# Side-chain changes in a minibinder against a MerR family regulator

The target was a MerR family transcriptional regulator from a Gammaproteobacteria bacterium, possibly a single domain of the full protein. Its binding site was a largely helical surface, bordered by loops, that mixed charged, aromatic and aliphatic side chains.

Target sequence: MVYNQDINNRKFEDNMKNIRIGKLAELSGFSIDTIRYYEKIGLLEHTQRSGGGYRLYSNEHLRCLHFIAQSKTLGFSIKEIGELLFLQKNRKDKTCYDVKKFALEKLEDINNRISELQNYAVTLKEIIDSCDGSNESAEKCCILKSLDSSICKEKTK

Starting minibinder, 65 residues: SPIEERRQRLEAQLAAAKEEAAARRRARRRARGLPPDEFEDSDLGVDEDLDDIIFSLMYQLDMLN

This is the structural model for those sequences.
């Protein structure tokens, strides 16, 4: 919902129905092309043209775009965002378990990536700790040797 | 990588399609005596062929992730 923080309800209904695509892009942070694309693929509900031939959007469209933006920040794919939007629109017909299950699956994906990055950090730290930091040629650098398995000559420790 | 090469190709095609759409819009506005670099809601959707290409390319890029 787009609302004016200075105004009670006097402008509420007008703002809900009279958002042009340029203003919607400004308020949502998405480009006009992206908004039209989301409408084409069904993430954003299709809107009716006015008598002047331009589309008018509502606070519901803006709320949907904010929902999409937040979901992208958490790393959801466009397909997953479609599933989230379906759950959001049908929440009266869905259980809390349905929503929790979807979110838990995404959390597991995130935790797996965290574990991978932690393993990379441990591996890189071990490689770094094996290096004495000398001024010798980089050809003898054990860090580079550890990364280049095709020409690497390991230390005998 | 093949995936990164495909992503780069798709991004280049998308940029080219957007530039072609902008060029057609500027030409139409100039022919009507309007400022060619301004944008109005009535300029949207005129080039349905380019819109189809642009949205298809955006979809393909989304599916690479």
């Amino acid at each position: 919902m787009v609302y004016n923080q200075d105004i009670n309800n006097r402008k509420f209904e007008d703002n809900m129905k009279n958002i042009r695509i340029g203003k919607l892009a400004e308020l949502s942070g998405f480009s006009i092309d992206t908004i039209r694309y989301y409408e084409k693929i069904g993430l954003l509900e299709h809107t009716q043209r006015s008598g002047g031939g331009y589309r008018l959007y509502s606070n519901e469209h803006l709320r949907c775009l904010h929902f999409i933006a937040q979901s992208k920040t958490l790393g959801f794919s466009i397909k997953e965002i479609g599933e989230l939007l379906f759950l959001q629109k049908n929440r009266k017909d869905k259980t809390c378990y349905d929503v929790k299950k979807f979110a838990l699956e995404k959390l597991e994906d995130i935790n797996n990536r965290i574990s991978e990055l932690q393993n990379y950090a441990v591996t890189l730290k071990e490689i770094i700790d094996s290096c004495d930091g000398s001024n010798e040629s980089a050809e003898k650098c054990c860090i580079l040797k550890s990364l280049d398995s095709s020409i690497c000559k390991e230390k005998t420790k | 990588s093949p995936i990164e090469e495909r992503r780069q190709r798709l991004e280049a095609q998308l940029a080219a399609a957007k530039e072609e759409a902008a060029a057609r819009r500027r030409a139409r506005r100039r022919a009507r005596g309007l400022p060619p670099d301004e944008f109005e809601d009535s300029d949207l959707g005129v080039d349905e062929d380019l819109d189809d290409i642009i949205f298809s390319l955006m979809y393909q890029l989304d599916m690479l992730n």

The binder began with two helices joined by a loop. In the first helix, Lys18 paired with target Asp33. In the loop, Phe39, Asp41 and Leu44 lay against a target patch comprising Ile21, Ile32, Arg36 and Tyr54. In the second helix, Asp51 paired with target Arg36, while Phe55, Met58, Tyr59 and Asp62 surrounded target Tyr37.

All structures and binding outcomes described here were predicted computationally, not measured. Each round applied a change to the working design, the best sequence up to that point, and compared the two.

## Round 1: p.Gly45Phe

The loop change p.Gly45Phe was predicted to destabilize the complex and was not kept. Glycine had only grazed target Arg36, whereas phenylalanine rested against target Ile32 and Arg36 and made a backbone hydrogen bond to Arg49. Binder Asp41 also reached target Ile21, but binder Asp51 lost its salt bridge to Arg36. The added packing apparently did not compensate for disturbing this charge pair.

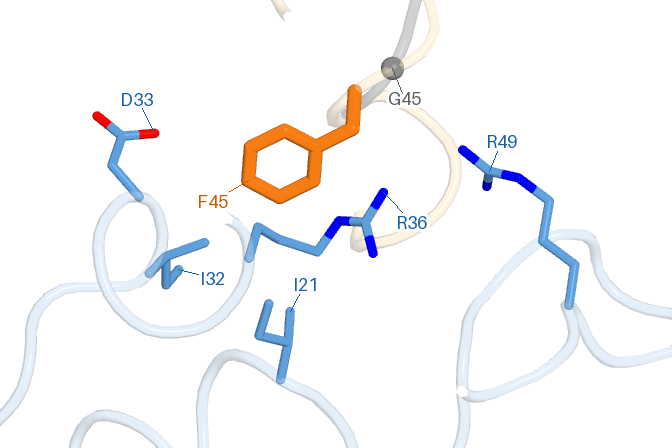
Close-up of p.Gly45Phe, with the old residue in gray, the new one in orange and target Ile21, Ile32, Asp33, Arg36 and Arg49 in blue. In every panel, a dashed line is a polar contact in that particular model; the text counts only contacts that most of the models share.

## Round 2: p.Gly45Asp

At the same position, p.Gly45Asp gave a predicted gain and entered the working design. Where glycine had offered no side chain, aspartate formed salt bridges with target Arg36, Arg49 and Arg55. A compact negative group probably suited this cluster of positive charges better than an aromatic ring had.

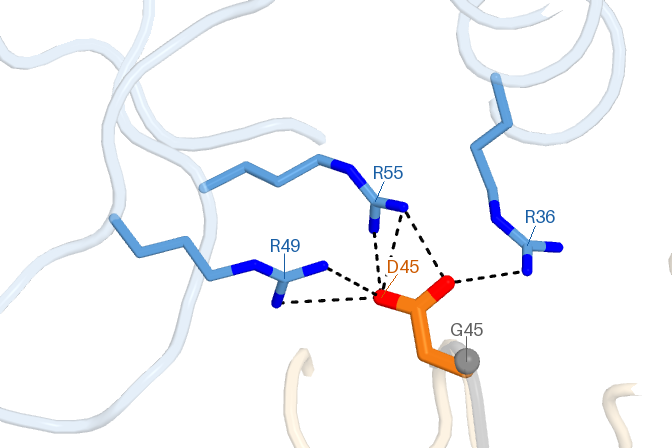
The p.Gly45Asp change with target Arg36, Arg49 and Arg55.

## Round 3: p.Arg9Gln

With p.Arg9Gln, in the first helix, predicted binding was essentially unchanged, and arginine was retained. Neither side chain made lasting contact with the target, so removing this charge seemed to matter little.

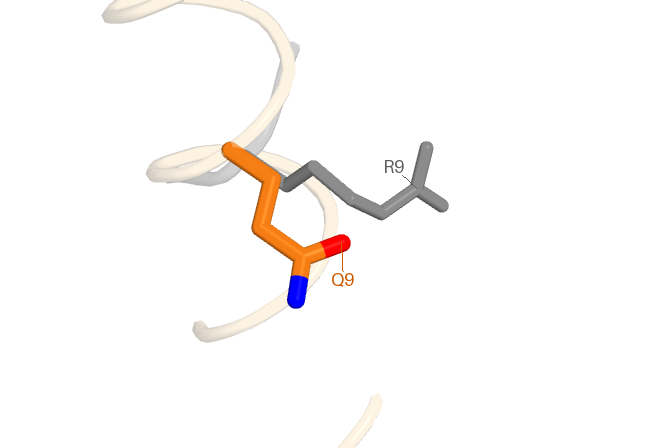
The p.Arg9Gln change, with no target residue near enough to draw.

## Round 4: p.Asp51Ala

The second-helix change p.Asp51Ala scored below the working design and was discarded. Aspartate had formed a salt bridge with target Arg36, which the short, uncharged alanine scarcely reached. Binder Leu44 gained a backbone hydrogen bond to that arginine, but this appeared to be a poor replacement for the ion pair.

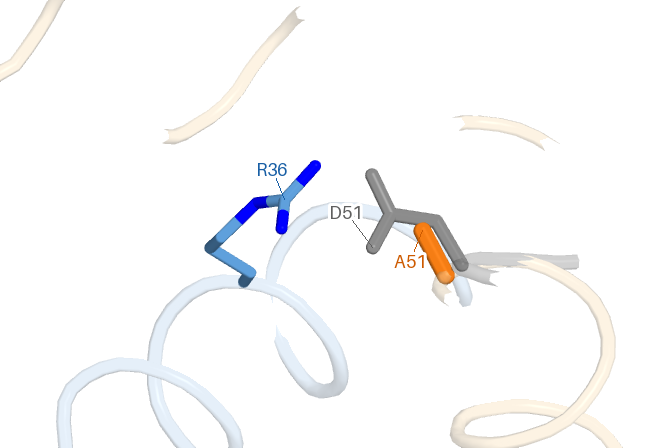
The p.Asp51Ala change beside target Arg36.

## Round 5: p.Asp62Leu

A large predicted loss followed p.Asp62Leu, also in the second helix, so aspartate stayed. It had hydrogen-bonded to target Tyr37 and nestled against both Tyr37 and Ile78. Leucine cannot form that side-chain hydrogen bond, which may have contributed. However, the variant could not be placed reliably on the target, leaving its contacts unknown.

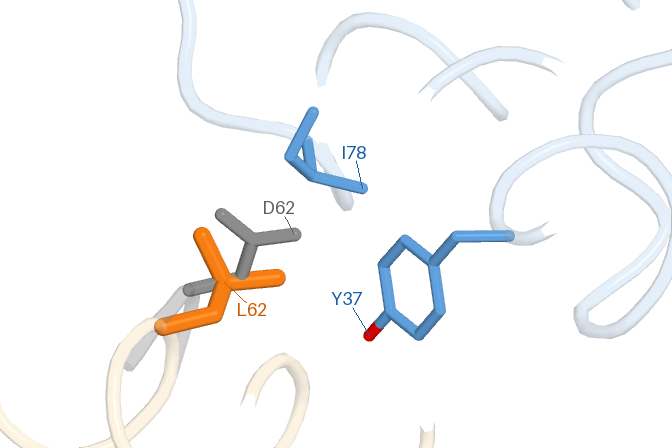
The p.Asp62Leu change with target Tyr37 and Ile78.

## Round 6: p.Asp51Gln

The change p.Asp51Gln was predicted to destabilize the complex and was set aside. Glutamine lay against target Arg36 and hydrogen-bonded to it in place of the salt bridge, and binder Leu44 again gained a backbone hydrogen bond there. Meanwhile, binder Asp45 lost its salt bridge to Arg36, and binder Asp41 lost one that it made to target Arg20 in the working design. Together with the alanine result, this suggested that position 51 needed charge, not merely polarity.

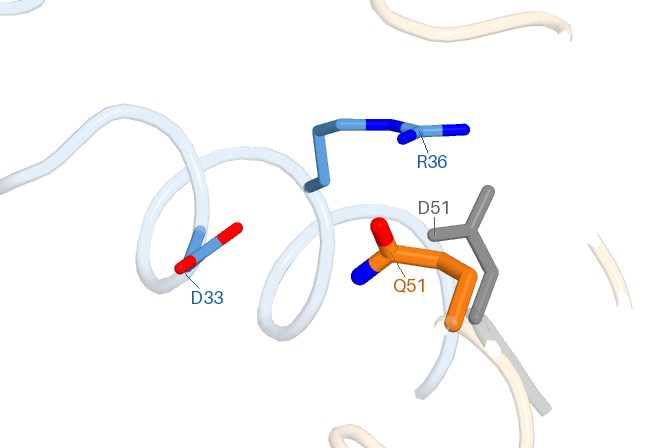
The p.Asp51Gln change with target Asp33 and Arg36.

## Round 7: p.Met58Val

In the second helix, p.Met58Val scored far below the working design and was not adopted. Both residues contacted target Tyr37, but with valine, binder Asp62 lost its hydrogen bond and packing there, and binder Phe39 left target Ile32. New contacts, from binder Ile54 to target Asp33 and from Asp62 to target Lys72 through a salt bridge, did not make up the difference. The shorter, branched side chain may have altered how the helix sat against the tyrosine.

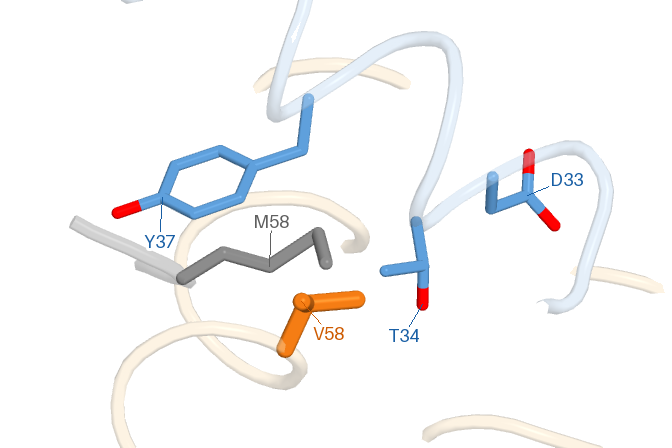
The p.Met58Val change with target Asp33, Thr34 and Tyr37.

## Round 8: p.Glu4Tyr

Near the binder's amino terminus, p.Glu4Tyr scored about level with the working design and was not carried forward. Neither glutamate nor the larger aromatic side chain engaged the target consistently.

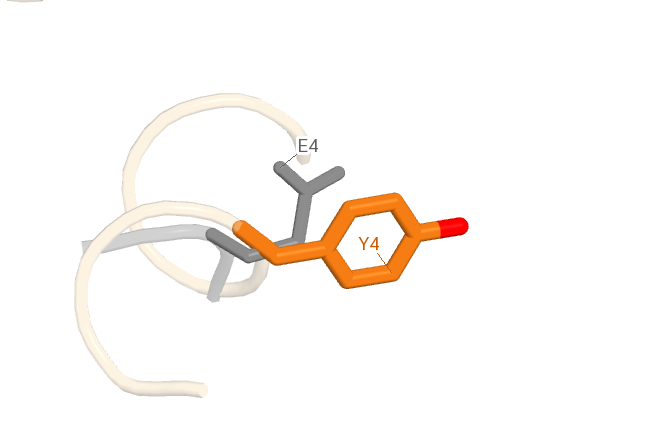
The p.Glu4Tyr change, with no target residue within drawing range.

## Round 9: p.Asp45Asn

The loop change p.Asp45Asn was predicted to destabilize the complex strongly, and aspartate was retained. The salt bridges to target Arg36, Arg49 and Arg55 gave way to a hydrogen bond with Arg36 alone. Because asparagine is nearly the same size and shape as aspartate, the comparison pointed to negative charge as the source of the predicted gain in round 2.

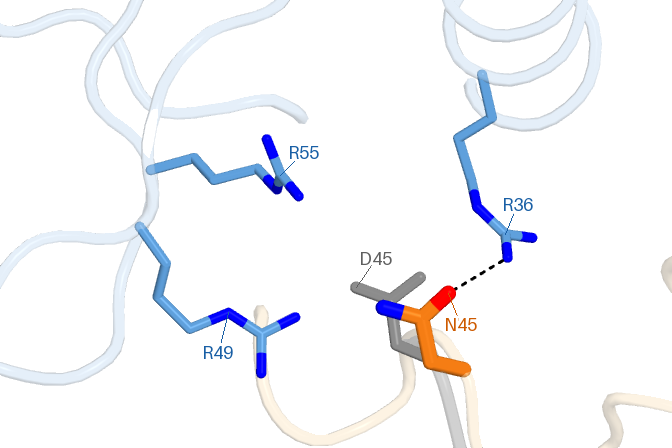
The p.Asp45Asn change with target Arg36, Arg49 and Arg55.

## Round 10: p.Leu44Gly

At the neighboring position, p.Leu44Gly brought a predicted loss and was dropped. Leucine had rested against target Ile21, Ile32 and Arg36; glycine held no persistent contact, and the binder shifted. Binder Asp41 exchanged target Arg20 and Tyr54 for a salt bridge to Arg36 and a backbone hydrogen bond to Arg49. Binder Phe39 moved against Arg36, while binder Asp45 lost its salt bridge there. Leucine therefore seemed to hold the loop in register.

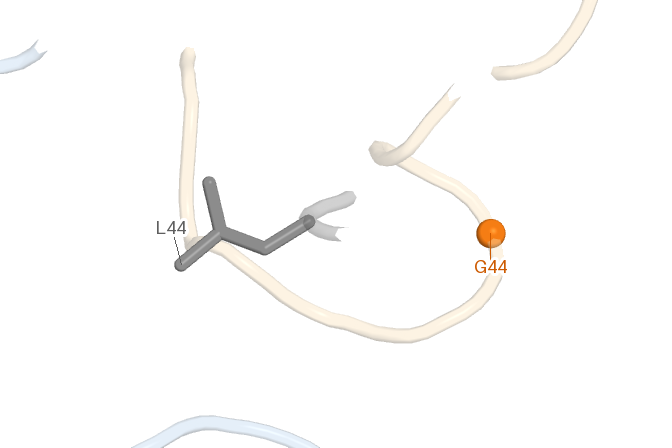
The p.Leu44Gly change, with the old binder overlaid on the new pose and no target residue near enough to draw.

## Round 11: p.Met58Gln

For p.Met58Gln the predicted loss was large, and methionine remained. Glutamine still lay against target Tyr37, and binder Asp52 gained a salt bridge to target Lys40, so the contacts did not explain the result. As valine had also fared badly, the position may have needed both the reach and the nonpolar character of methionine.

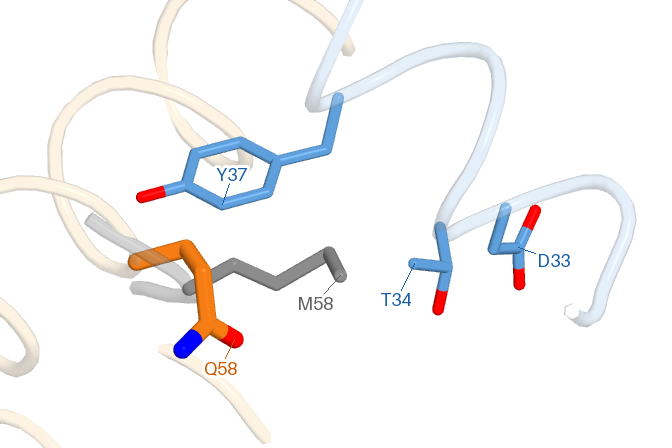
The p.Met58Gln change with target Asp33, Thr34 and Tyr37.

## Round 12: p.Leu44Lys

The change p.Leu44Lys scored far below the working design and was rejected. Lysine kept none of leucine's contacts with target Ile21, Ile32 and Arg36, the binder moved, and its Asp41 lost the salt bridge to target Arg20. Beyond sacrificing nonpolar packing, a positive charge was probably unwelcome among the target's arginines, which could explain why lysine fared worse than glycine.

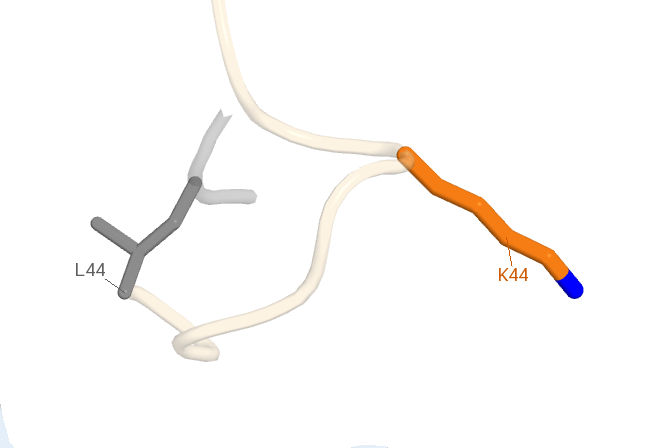
The p.Leu44Lys change, with the old binder superposed on the new pose and no target residue close enough to show.

## Round 13: p.Ala21Arg

In the first helix, p.Ala21Arg was predicted to stabilize the complex and joined Asp45 in the working design. Alanine had made no lasting contact, whereas the long arginine reached target Asp33 and formed a salt bridge alongside that of binder Lys18. Binder Asp52 also paired with target Lys40. These attractions appeared to outweigh any repulsion from the new arginine's proximity to target Arg36.

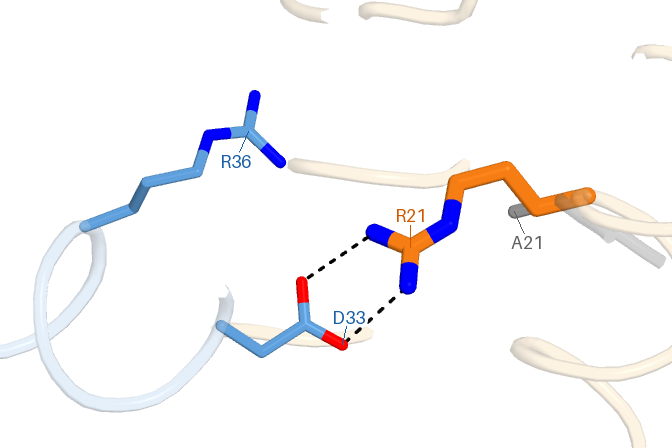
The p.Ala21Arg change with target Asp33 and Arg36.

## Round 14: p.Leu44Glu

A predicted loss accompanied p.Leu44Glu, so leucine was kept. In the updated working design, it lay against target Ile21 and Arg36. Glutamate stayed against Arg36 and formed salt bridges with target Arg36 and Arg55, but gave up Ile21. With the glycine and lysine results, this suggested that nonpolar packing was worth more here than even a complementary charge.

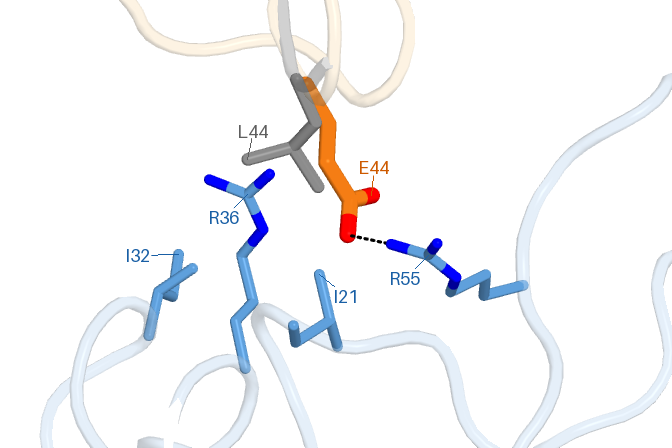
The p.Leu44Glu change with target Ile21, Ile32, Arg36 and Arg55.

## Round 15: p.Ala17Val

The first-helix change p.Ala17Val made no appreciable difference to predicted binding and was not retained. Although adjacent to binder Lys18, this position did not engage the target with either side chain.

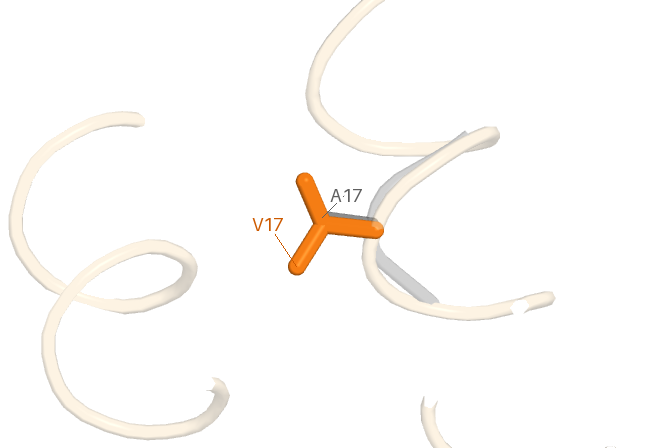
The p.Ala17Val change, with no target residue close enough to draw.

## Round 16: p.Ser1Gly

Predicted binding stayed about the same with p.Ser1Gly, and the working design stood. The binder's first residue had no sustained target contact as either serine or glycine.

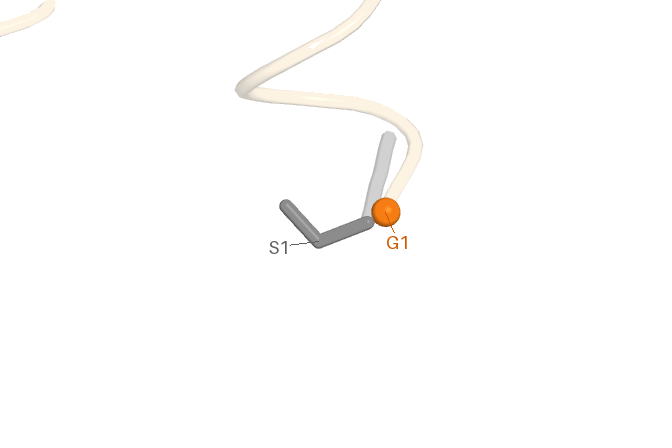
The p.Ser1Gly change, with no target residue near enough to show.

## The final design and the target's preferences

The best design carried p.Ala21Arg/p.Gly45Asp. It scored far above the starting binder, and its interface was predicted with confidence.

Final sequence: SPIEERRQRLEAQLAAAKEERAARRRARRRARGLPPDEFEDSDLDVDEDLDDIIFSLMYQLDMLN

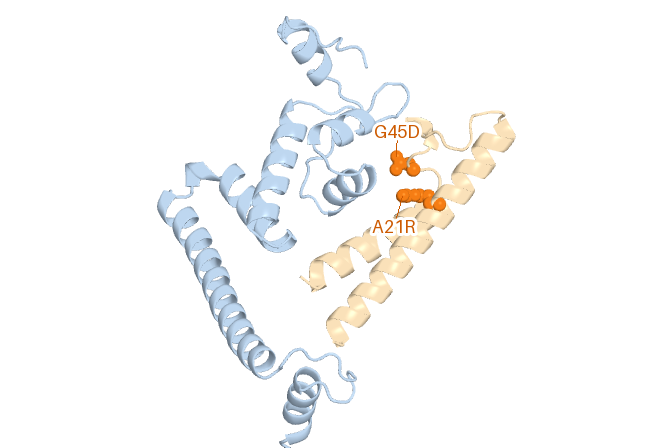
The whole final complex, with the target in pale blue, the binder in pale orange and the side chains that differ from the start as orange spheres.

The predictions favored charges matched to their local partners. Binder Asp45 addressed target Arg36, Arg49 and Arg55, and binder Asp51 also paired with Arg36. On the first helix, positive side chains at 18 and 21 met target Asp33. Binder Asp41 and Asp52 added salt bridges to target Arg20 and Lys40, respectively, although neither was varied.

They also favored nonpolar packing from binder Leu44 against target Ile21 and Arg36, and from the long, flexible Met58 against target Thr34 and Tyr37. Binder Phe55 and Tyr59, both untested, supplied aromatic contacts to Tyr37, and Asp62 supplied a hydrogen bond. The changes tried at binder positions 1, 4, 9 and 17 had little effect.

The models argued against neutral residues at 45 and 51, glycine or charged residues at 44, shorter or polar replacements for Met58, and leucine at 62. New contacts were not enough in themselves: the changes predicted to help added a complementary charge where a small residue had contributed little.